The starting design was a nanobody that sat against a toxin from Burkholderiaceae, using mainly its CDR2 and CDR3 loops. None of the binders we'll discuss was made or tested; their structures and binding effects are all predictions.

Here is the target: MRATFVELSSFQKYRADYLTDDEYRLLQEDMLANPEMGDVIKGAGGLRKLRFADKRRNKGKRGGLRVIYYYWVGGTQFWTFTLYDKDEMSDLSSAERKTFAEMLQGEIAQRSVR

And here is the starting design: QVQLVESGGGMVQPGGSLRLSCAASGFTFSSYGMSWVRRAPGKGPEWVSYIGIKGLKIDYADSVKGRFTISRDNAKNTLYLQMNSLKPEDTALYYCARVKRGFLTETIDIWGQGTQVTVSS

This is the structural model for those sequences.
């Protein structure tokens, strides 16, 4: 499968804090193998949350890293919104989910314009 | 009881060096980005440096680039600031700070008590 990875500003800002270049390549390979592996976030307009196990930092059976993304089937693209560790932040609040849904709609609208 | 305790401050002549330490307890140190912030006499806080959870992302204020080195030892729950080529304008109370990241914001939610650095002839 060929796909484009589009990093939004929060993901660009924080990625190196959580993932080396090699770990990031592994994340991208997982996403390519199963684009819909992340659970749909209720109320966030179609955004998904995936869990990524960092084997060097994995303290249990599940990794602590979360990635919020959108899989745009029409362009075969992954839009990576942000990433975080489950121990540092709780899940998105209802207000935050609404804000992310608005951001997603803006990105869809912008990319639908010639 | 979340705590950050700085040490290693002192008096030093211009051109000298100091190494600050910050011992963290009561939280998972390796899950938080960390900063050094300083407050010179009569001034507001000035951000000095940031280090990410893995030590891969490191940033410095322009005023200290090339002279200061931030590092962390996650096994020892300790943050460091190596300060070289010290100048009188580096005189300040230096605080260790925990960075609390939100989805839309960043804040410093925990501060240490500070350690005094004095650079004078």
């Amino acid at each position: 499968m060929r796909a484009t990875f589009v990093e939004l500003s929060s993901f660009q800002k924080y990625r190196a804090d959580y993932l080396t270049d090699d770990e990031y390549r592994l994340l991208q390979e997982d996403m390519l193998a199963n684009p819909e592996m992340g659970d749909v976030i209720k109320g966030a307009g179609g955004l998904r949350k995936l869990r990524f196990a960092d084997k060097r930092r994995n303290k249990g059976k599940r990794g602590g890293l979360r990635v919020i993304y959108y899989y745009w089937v029409g362009g075969t693209q992954f839009w990576t919104f942000t990433l975080y560790d489950k121990d540092e932040m709780s899940d998105l609040s209802s207000a935050e989910r609404k804000t992310f849904a608005e951001m997603l709609q803006g990105e869809i609208a912008q990319r639908s314009v010639r | 009881q979340v705590q950050l305790v700085e040490s290693g401050g002192g008096m030093v002549q211009p051109g000298g060096s100091l190494r600050l330490s910050c011992a963290a307890s009561g939280f998972t140190f390796s899950s938080y980005g960390m900063s050094w912030v300083r407050r010179a006499p009569g001034k507001g806080p000035e951000w000095v440096s940031y280090i990410g959870i893995k030590g891969l992302k490191i940033d410095y204020a322009d005023s200290v680039k090339g002279r200061f080195t931030i590092s962390r030892d996650n096994a020892k729950n300790t943050l460091y600031l190596q300060m070289n080529s010290l100048k009188p304008e580096d005189t300040a109370l230096y605080y260790c700070a925990r960075v609390k990241r939100g989805f839309l914001t960043e804040t410093i939610d925990i501060w240490g008590q500070g350690t005094q650095v004095t650079v004078s002839s």

We'll number residues sequentially along each chain, without an antibody scheme. CDR2 lay along the target's helical stretch around Lys13, Asp17 and Tyr18. From CDR3, Arg101 reached the target strand carrying Thr82 and Leu83, Phe103 occupied a largely hydrophobic pocket, and Glu106 formed a salt bridge with target Lys13. This was our first working design, meaning the best so far, on which each step built and against which it was judged.

## Step 1: S31N, I53R and K57T

In CDR1, Ser31 only grazed target Asp87 and Glu88. In CDR2, Ile53 rested on target Tyr18 and hydrogen-bonded through its backbone to Asp17, while the binder's Lys57 bonded to the backbone of target Lys13.

Computed binding went up, and all three mutations entered the working design. Arg53 kept the Tyr18 contact, bonded to the Asp17 backbone and added a salt bridge to target Asp85. Thr57 held Lys13 and gained hydrogen bonds to Asp17, while Asn31 made no lasting contact. The new CDR2 bonds probably outweighed contacts lost by binder Tyr50 and Lys54, though we can't credit any one mutation.

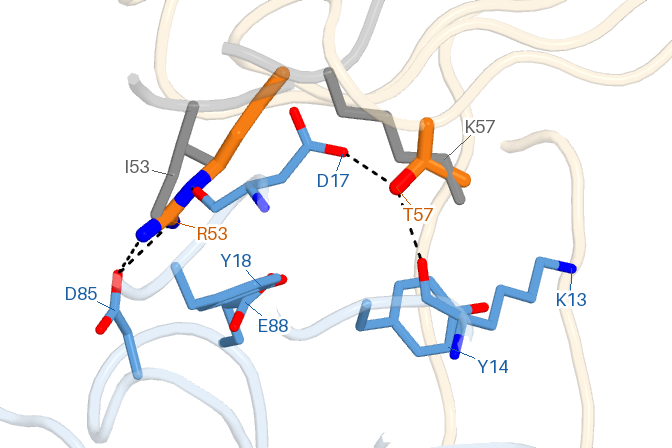
I53R and K57T near target Lys13, Asp17, Tyr18 and Asp85, with old side chains gray, new ones orange and target residues blue. Each close-up shows one of several predicted models, with close polar atoms joined by dashes; some don't hold up in repeat predictions, and the text doesn't count them.

## Step 2: R53K, T57E and G102P

The binder's Arg53 spanned target Asp17, Tyr18 and Asp85, its Thr57 engaged Lys13 and Asp17, and its Gly102, in CDR3, just brushed Met89.

This variant ranked far worse and was set aside. It had no reliable placement on the target, so we can only speculate. Glutamate may have been repelled by Asp17, lysine may have bridged less well than arginine, or proline may have distorted CDR3.

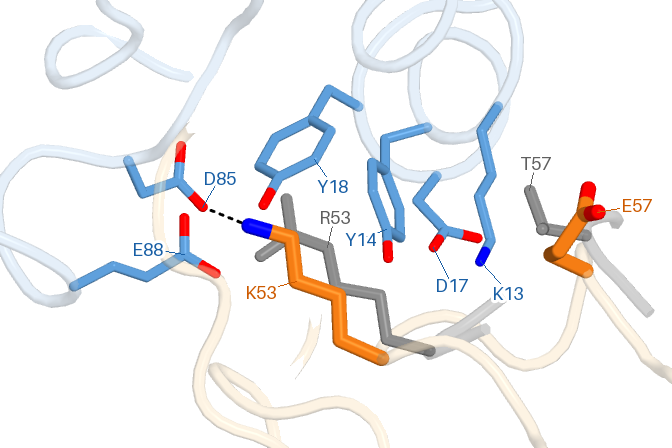
R53K and T57E, with target Lys13, Asp17, Tyr18 and Asp85.

## Step 3: R53L and K54R

These were neighbors in CDR2. Arg53 supplied the salt bridge to target Asp85, and Lys54 lay against target Asp17, bonding to it through the backbone.

Predicted binding was much weaker, and neither mutation was kept. The model gave no dependable bound arrangement. Leucine cannot form a salt bridge, which is a plausible cause, but its effect wasn't separated from that of K54R.

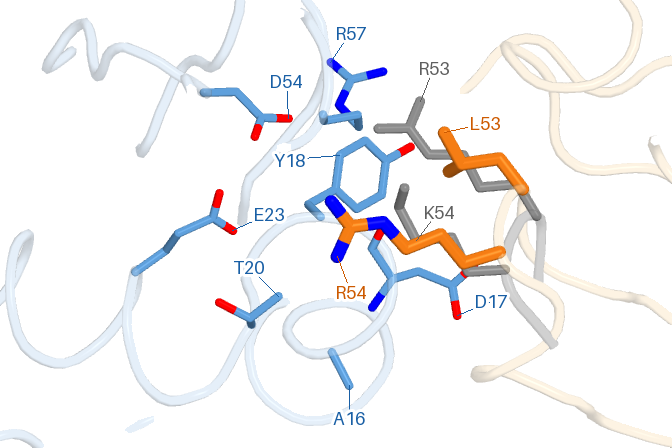
R53L and K54R beside target Asp17, Tyr18, Glu23, Asp54 and Arg57.

## Step 4: K54Y

Here the binder's Lys54, resting against target Asp17, was changed alone.

The result was a predicted loss, so lysine stayed. Tyr54 made only glancing contact with target Asp17 and Lys61, and the backbone hydrogen bond was gone. A bulky ring may have kept this turn from settling around the aspartate.

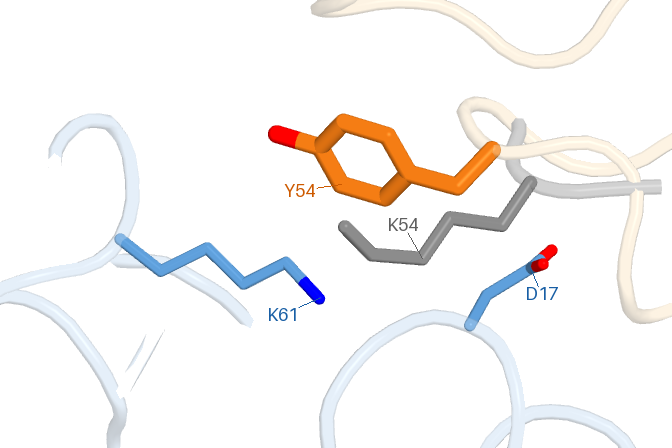
K54Y with target Asp17 and Lys61.

## Step 5: F103Y

Over in CDR3, Phe103 sat in the pocket formed by target Ile68, Tyr84, Met89, Ser90, Leu92, Glu96 and Phe100.

Predicted binding was stronger, and Tyr103 joined the working design. It kept nearly all that packing and added hydrogen bonds to Tyr84 and the Ser90 backbone. Notice that the only chemical difference was a hydroxyl. Burying one usually carries a cost, but here the polar partners probably more than repaid it.

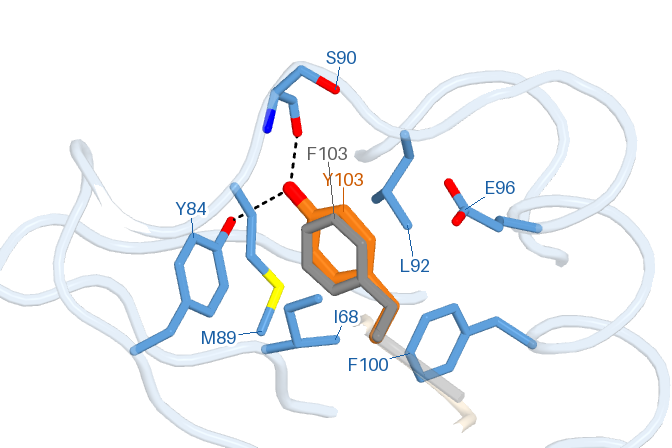
F103Y among target Ile68, Tyr84, Met89, Ser90, Leu92 and Phe100.

## Step 6: L104Y

Next door, the binder's Leu104 leaned on a target helix, touching Glu96, Thr99, Phe100 and Met103.

Computed binding was essentially unchanged, and the working design kept leucine. Tyr104 covered the same residues and added a hydrogen bond to Thr99. That bond may simply have replaced one to water, leaving little net benefit.

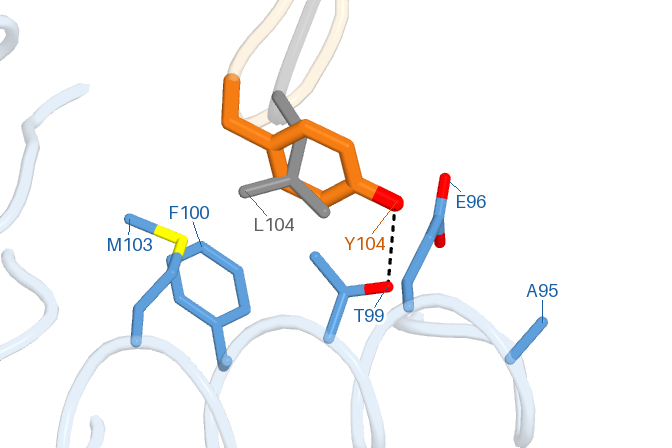
L104Y against target Glu96, Thr99, Phe100 and Met103.

## Step 7: G55V, L56E and Y103F

In CDR2, Gly55 skimmed target Asp17, while Leu56 touched target Ala16 and made a backbone bond to Asp17. In CDR3, Tyr103 had its hydrogen bonds in the pocket.

Computed binding fell sharply, and the set was dropped. Val55 found no stable partner, and Glu56 still touched Ala16, but the backbone bonds from binder positions 54 and 56 to Asp17 disappeared. Phe103 gave up the hydroxyl's bonds, undoing step 5. Branching and negative charge near Asp17 probably added to the cost.

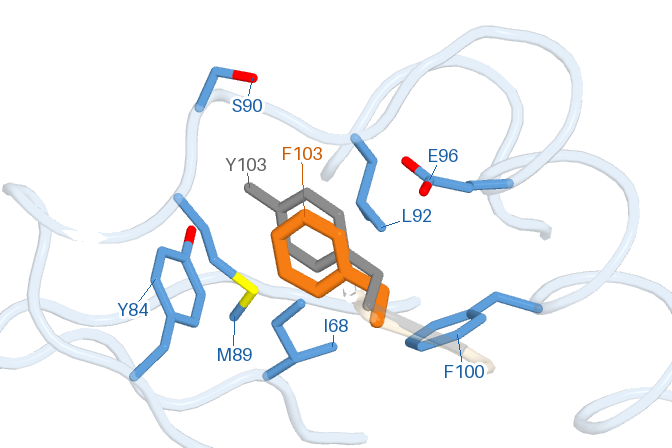
Y103F with target Tyr84, Met89, Ser90 and Phe100.

## Step 8: G52K

Gly52, in CDR2, had no side chain and only marginal contact with target Asp17.

With lysine there, the design was far less likely to bind, by the model, so glycine remained. Lys52 touched target Lys13, Tyr14 and Asp17 and bonded to the Lys13 backbone. However, the binder's Tyr50, Lys54 and Leu56 all lost interactions. The added side chain seems to have wedged its neighbors away from the helix.

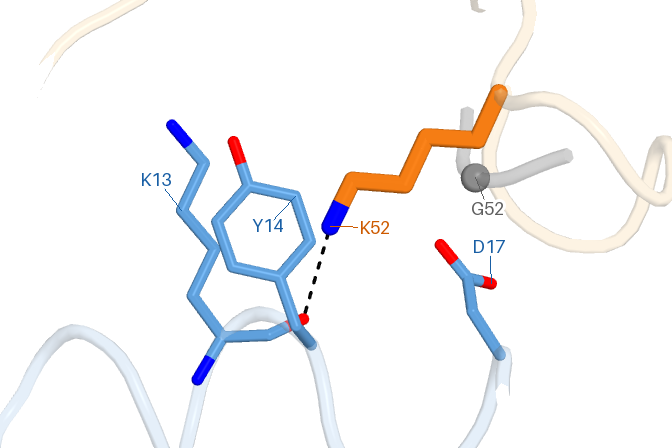
G52K facing target Lys13, Tyr14 and Asp17.

## Step 9: L56F and L104F

This step changed a leucine in each main binding loop. Leu56 met target Ala16 and Asp17, and Leu104 lay on the target helix from Glu96 to Met103.

The pair gave a predicted gain and was carried forward. Phe56 kept the backbone bond and lay against Asp17 as well as Ala16, while Phe104 touched the same residues as leucine had. Broader rings may have covered these surfaces more fully, though either mutation could account for the gain.

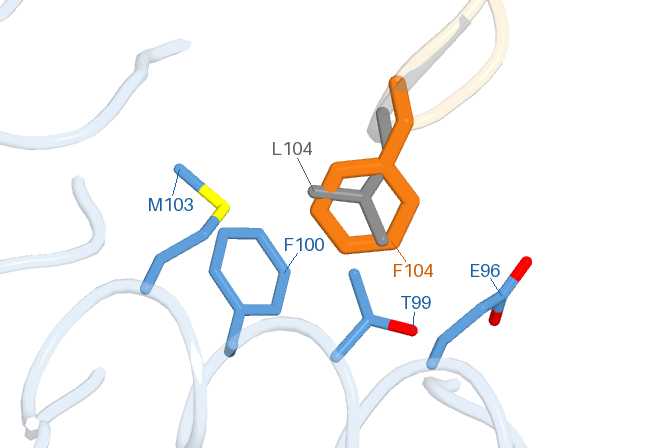
L104F beside target Glu96, Thr99, Phe100 and Met103.

## Step 10: R53V and T57Y

The binder's Arg53 paired with target Asp85, despite lying near the target's positively charged Arg57. The binder's Thr57 hydrogen-bonded to target Lys13 and Asp17.

The variant ranked worse, and the working design stood. Val53 contacted Asp17 and target Tyr18 but offered no salt bridge. Tyr57 kept its backbone bond to Asp17 but lost threonine's other hydrogen bonds. Those losses probably outweighed a new salt bridge between binder Arg101 and target Glu88.

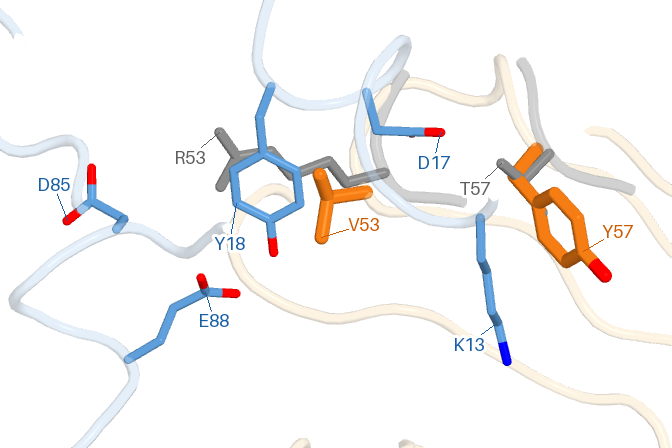
R53V and T57Y near target Lys13, Asp17, Tyr18 and Asp85.

## Step 11: R53M and R101V

Here two binder arginines changed together. Arg53 held target Asp85, while Arg101 lay against target Tyr14 and Met89 and bonded to Tyr18, Thr82 and the Leu83 backbone.

The predicted loss was large, and both arginines were retained. No trustworthy complex emerged. Nonpolar side chains presumably couldn't replace those polar links, although we can't divide the loss between them.

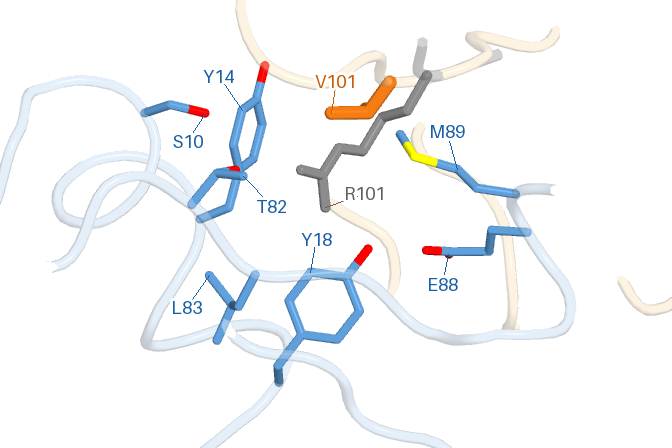
R101V with target Tyr14, Tyr18, Thr82, Leu83 and Met89.

## Step 12: G52I

Back in CDR2, Gly52 still sat at the edge of contact with target Asp17.

Isoleucine ranked far worse and wasn't adopted. It pressed against target Tyr14 and Asp17, and although binder Arg53 gained a salt bridge to Asp17, Arg53, Gly55 and Phe56 all lost hydrogen bonds with that residue. Since isoleucine is uncharged, crowding looked like the problem it shared with lysine.

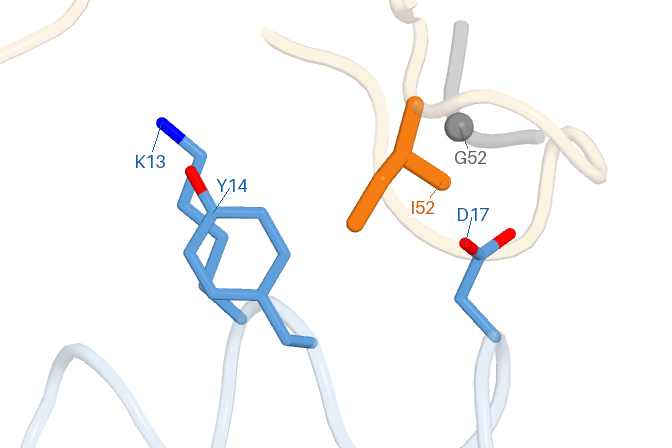
G52I alongside target Lys13, Tyr14 and Asp17.

## Step 13: G52H, R53F and F104M

On the binder, Gly52 lay close to target Asp17, Arg53 linked Tyr18 and Asp85, and Phe104 covered the helix around target Phe100.

Computed binding went down steeply, and none of these was kept. The model couldn't place the binder with any certainty, so contacts offer no explanation. Bulk at position 52 was a reasonable suspect, given the earlier single mutations.

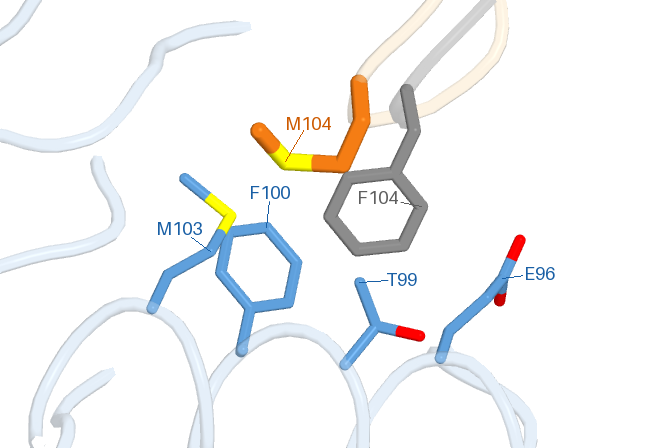
F104M with target Glu96, Thr99, Phe100 and Met103.

## Step 14: G52R

This mutation put arginine where the binder's Gly52 had lightly touched target Asp17.

Predicted binding was far weaker, leaving the working design unchanged. Arg52 formed a salt bridge with Asp17 and contacted target Lys13 and Tyr14, yet binder Arg53, Lys54 and Gly55 lost hydrogen bonds with Asp17. Even a complementary charge apparently couldn't pay for disturbing the loop.

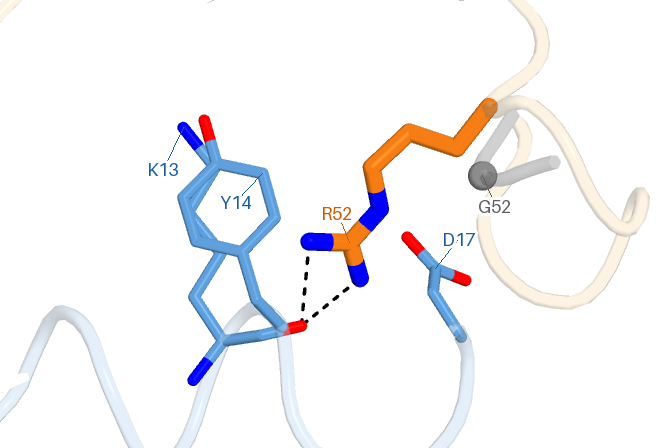
G52R next to target Lys13, Tyr14 and Asp17.

## Step 15: R101G

This removed the CDR3 side chain that touched target Tyr14 and Met89 and bonded to Tyr18, Thr82 and Leu83.

By the model, the variant was less likely to bind, so Arg101 stayed. Glycine hardly reached the target, and the binder shifted. Its Asn31 and Tyr32 picked up target Asp87, while its Tyr103 lost target Ile68 and Tyr84. That suggests Arg101 also helped keep Tyr103 seated.

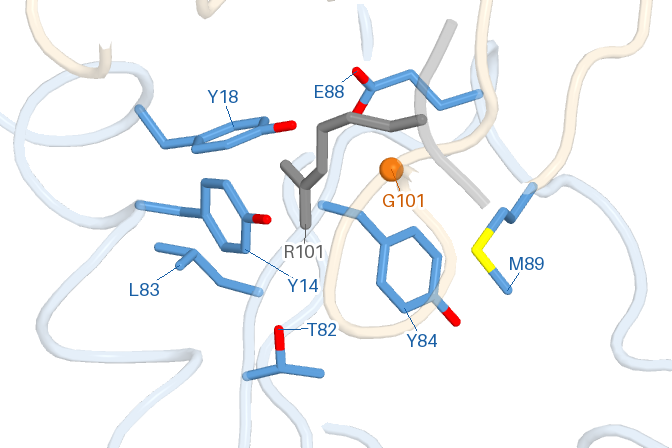
R101G amid target Tyr14, Tyr18, Thr82, Leu83 and Tyr84.

## Step 16: K54H, Y103P and F104H

The binder's Lys54 contacted target Asp17, its Tyr103 filled the pocket by Tyr84, and its Phe104 covered the adjoining helix.

This combination brought a large predicted loss and was discarded. No convincing bound structure resulted. Proline removed the pocket's ring and restricted the backbone, a likely cause, though the histidines may have contributed.

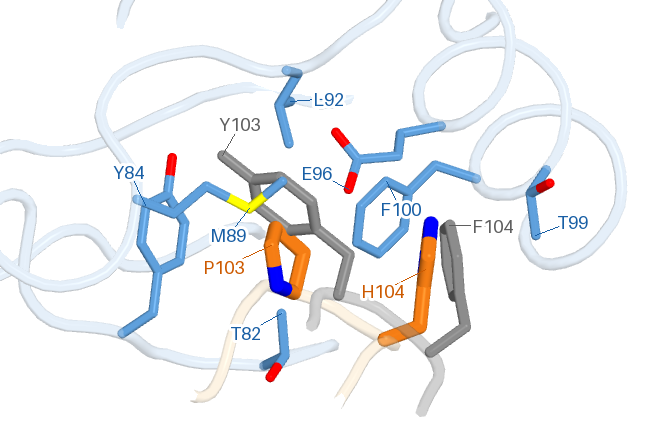
Y103P and F104H near target Tyr84, Met89, Glu96, Thr99 and Phe100.

## What this target wants

The best design overall was the one from step 9, carrying S31N, I53R, L56F, K57T, F103Y and L104F. It ranked far better than the start, and its interface was predicted with confidence.

Here is its sequence: QVQLVESGGGMVQPGGSLRLSCAASGFTFSNYGMSWVRRAPGKGPEWVSYIGRKGFTIDYADSVKGRFTISRDNAKNTLYLQMNSLKPEDTALYYCARVKRGYFTETIDIWGQGTQVTVSS

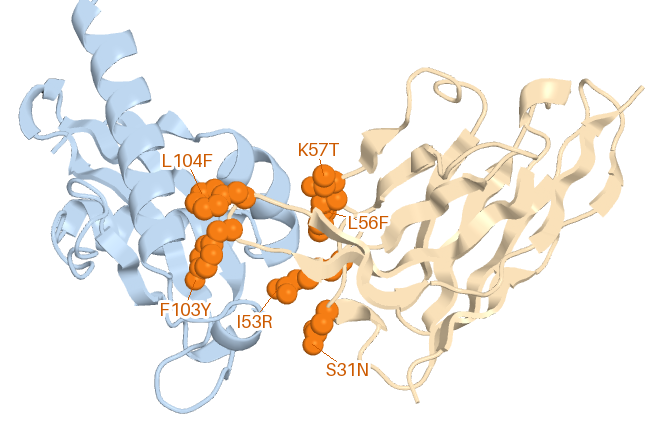
The whole final complex, with the target pale blue, the binder pale orange and side chains that differ from the start as orange spheres.

So what should you take away? In CDR3, the predictions favored arginine at 101, reaching target Tyr18, Thr82 and Leu83, and tyrosine at 103, filling the pocket with its hydroxyl hydrogen-bonded. Position 104 accepted leucine or an aromatic ring, and Glu106 supplied a counter-charge to target Lys13.

In CDR2, they favored a backbone wrapped closely around target Asp17, with glycine at 52 and 55 and lysine over tyrosine at 54. They also favored arginine at 53 to reach target Asp85, phenylalanine at 56 over target Ala16, and a small hydrogen-bonding threonine at 57. Remember that positions 53, 55, 56 and 57 only ever changed alongside other mutations.

The predictions argued against stripping out the arginines or the pocket's ring, and, less directly, against acidic residues beside Asp17. Most clearly, they favored leaving binder position 52 as glycine: every side chain tried there alone made new contacts, but cost the loop some of its hold on Asp17.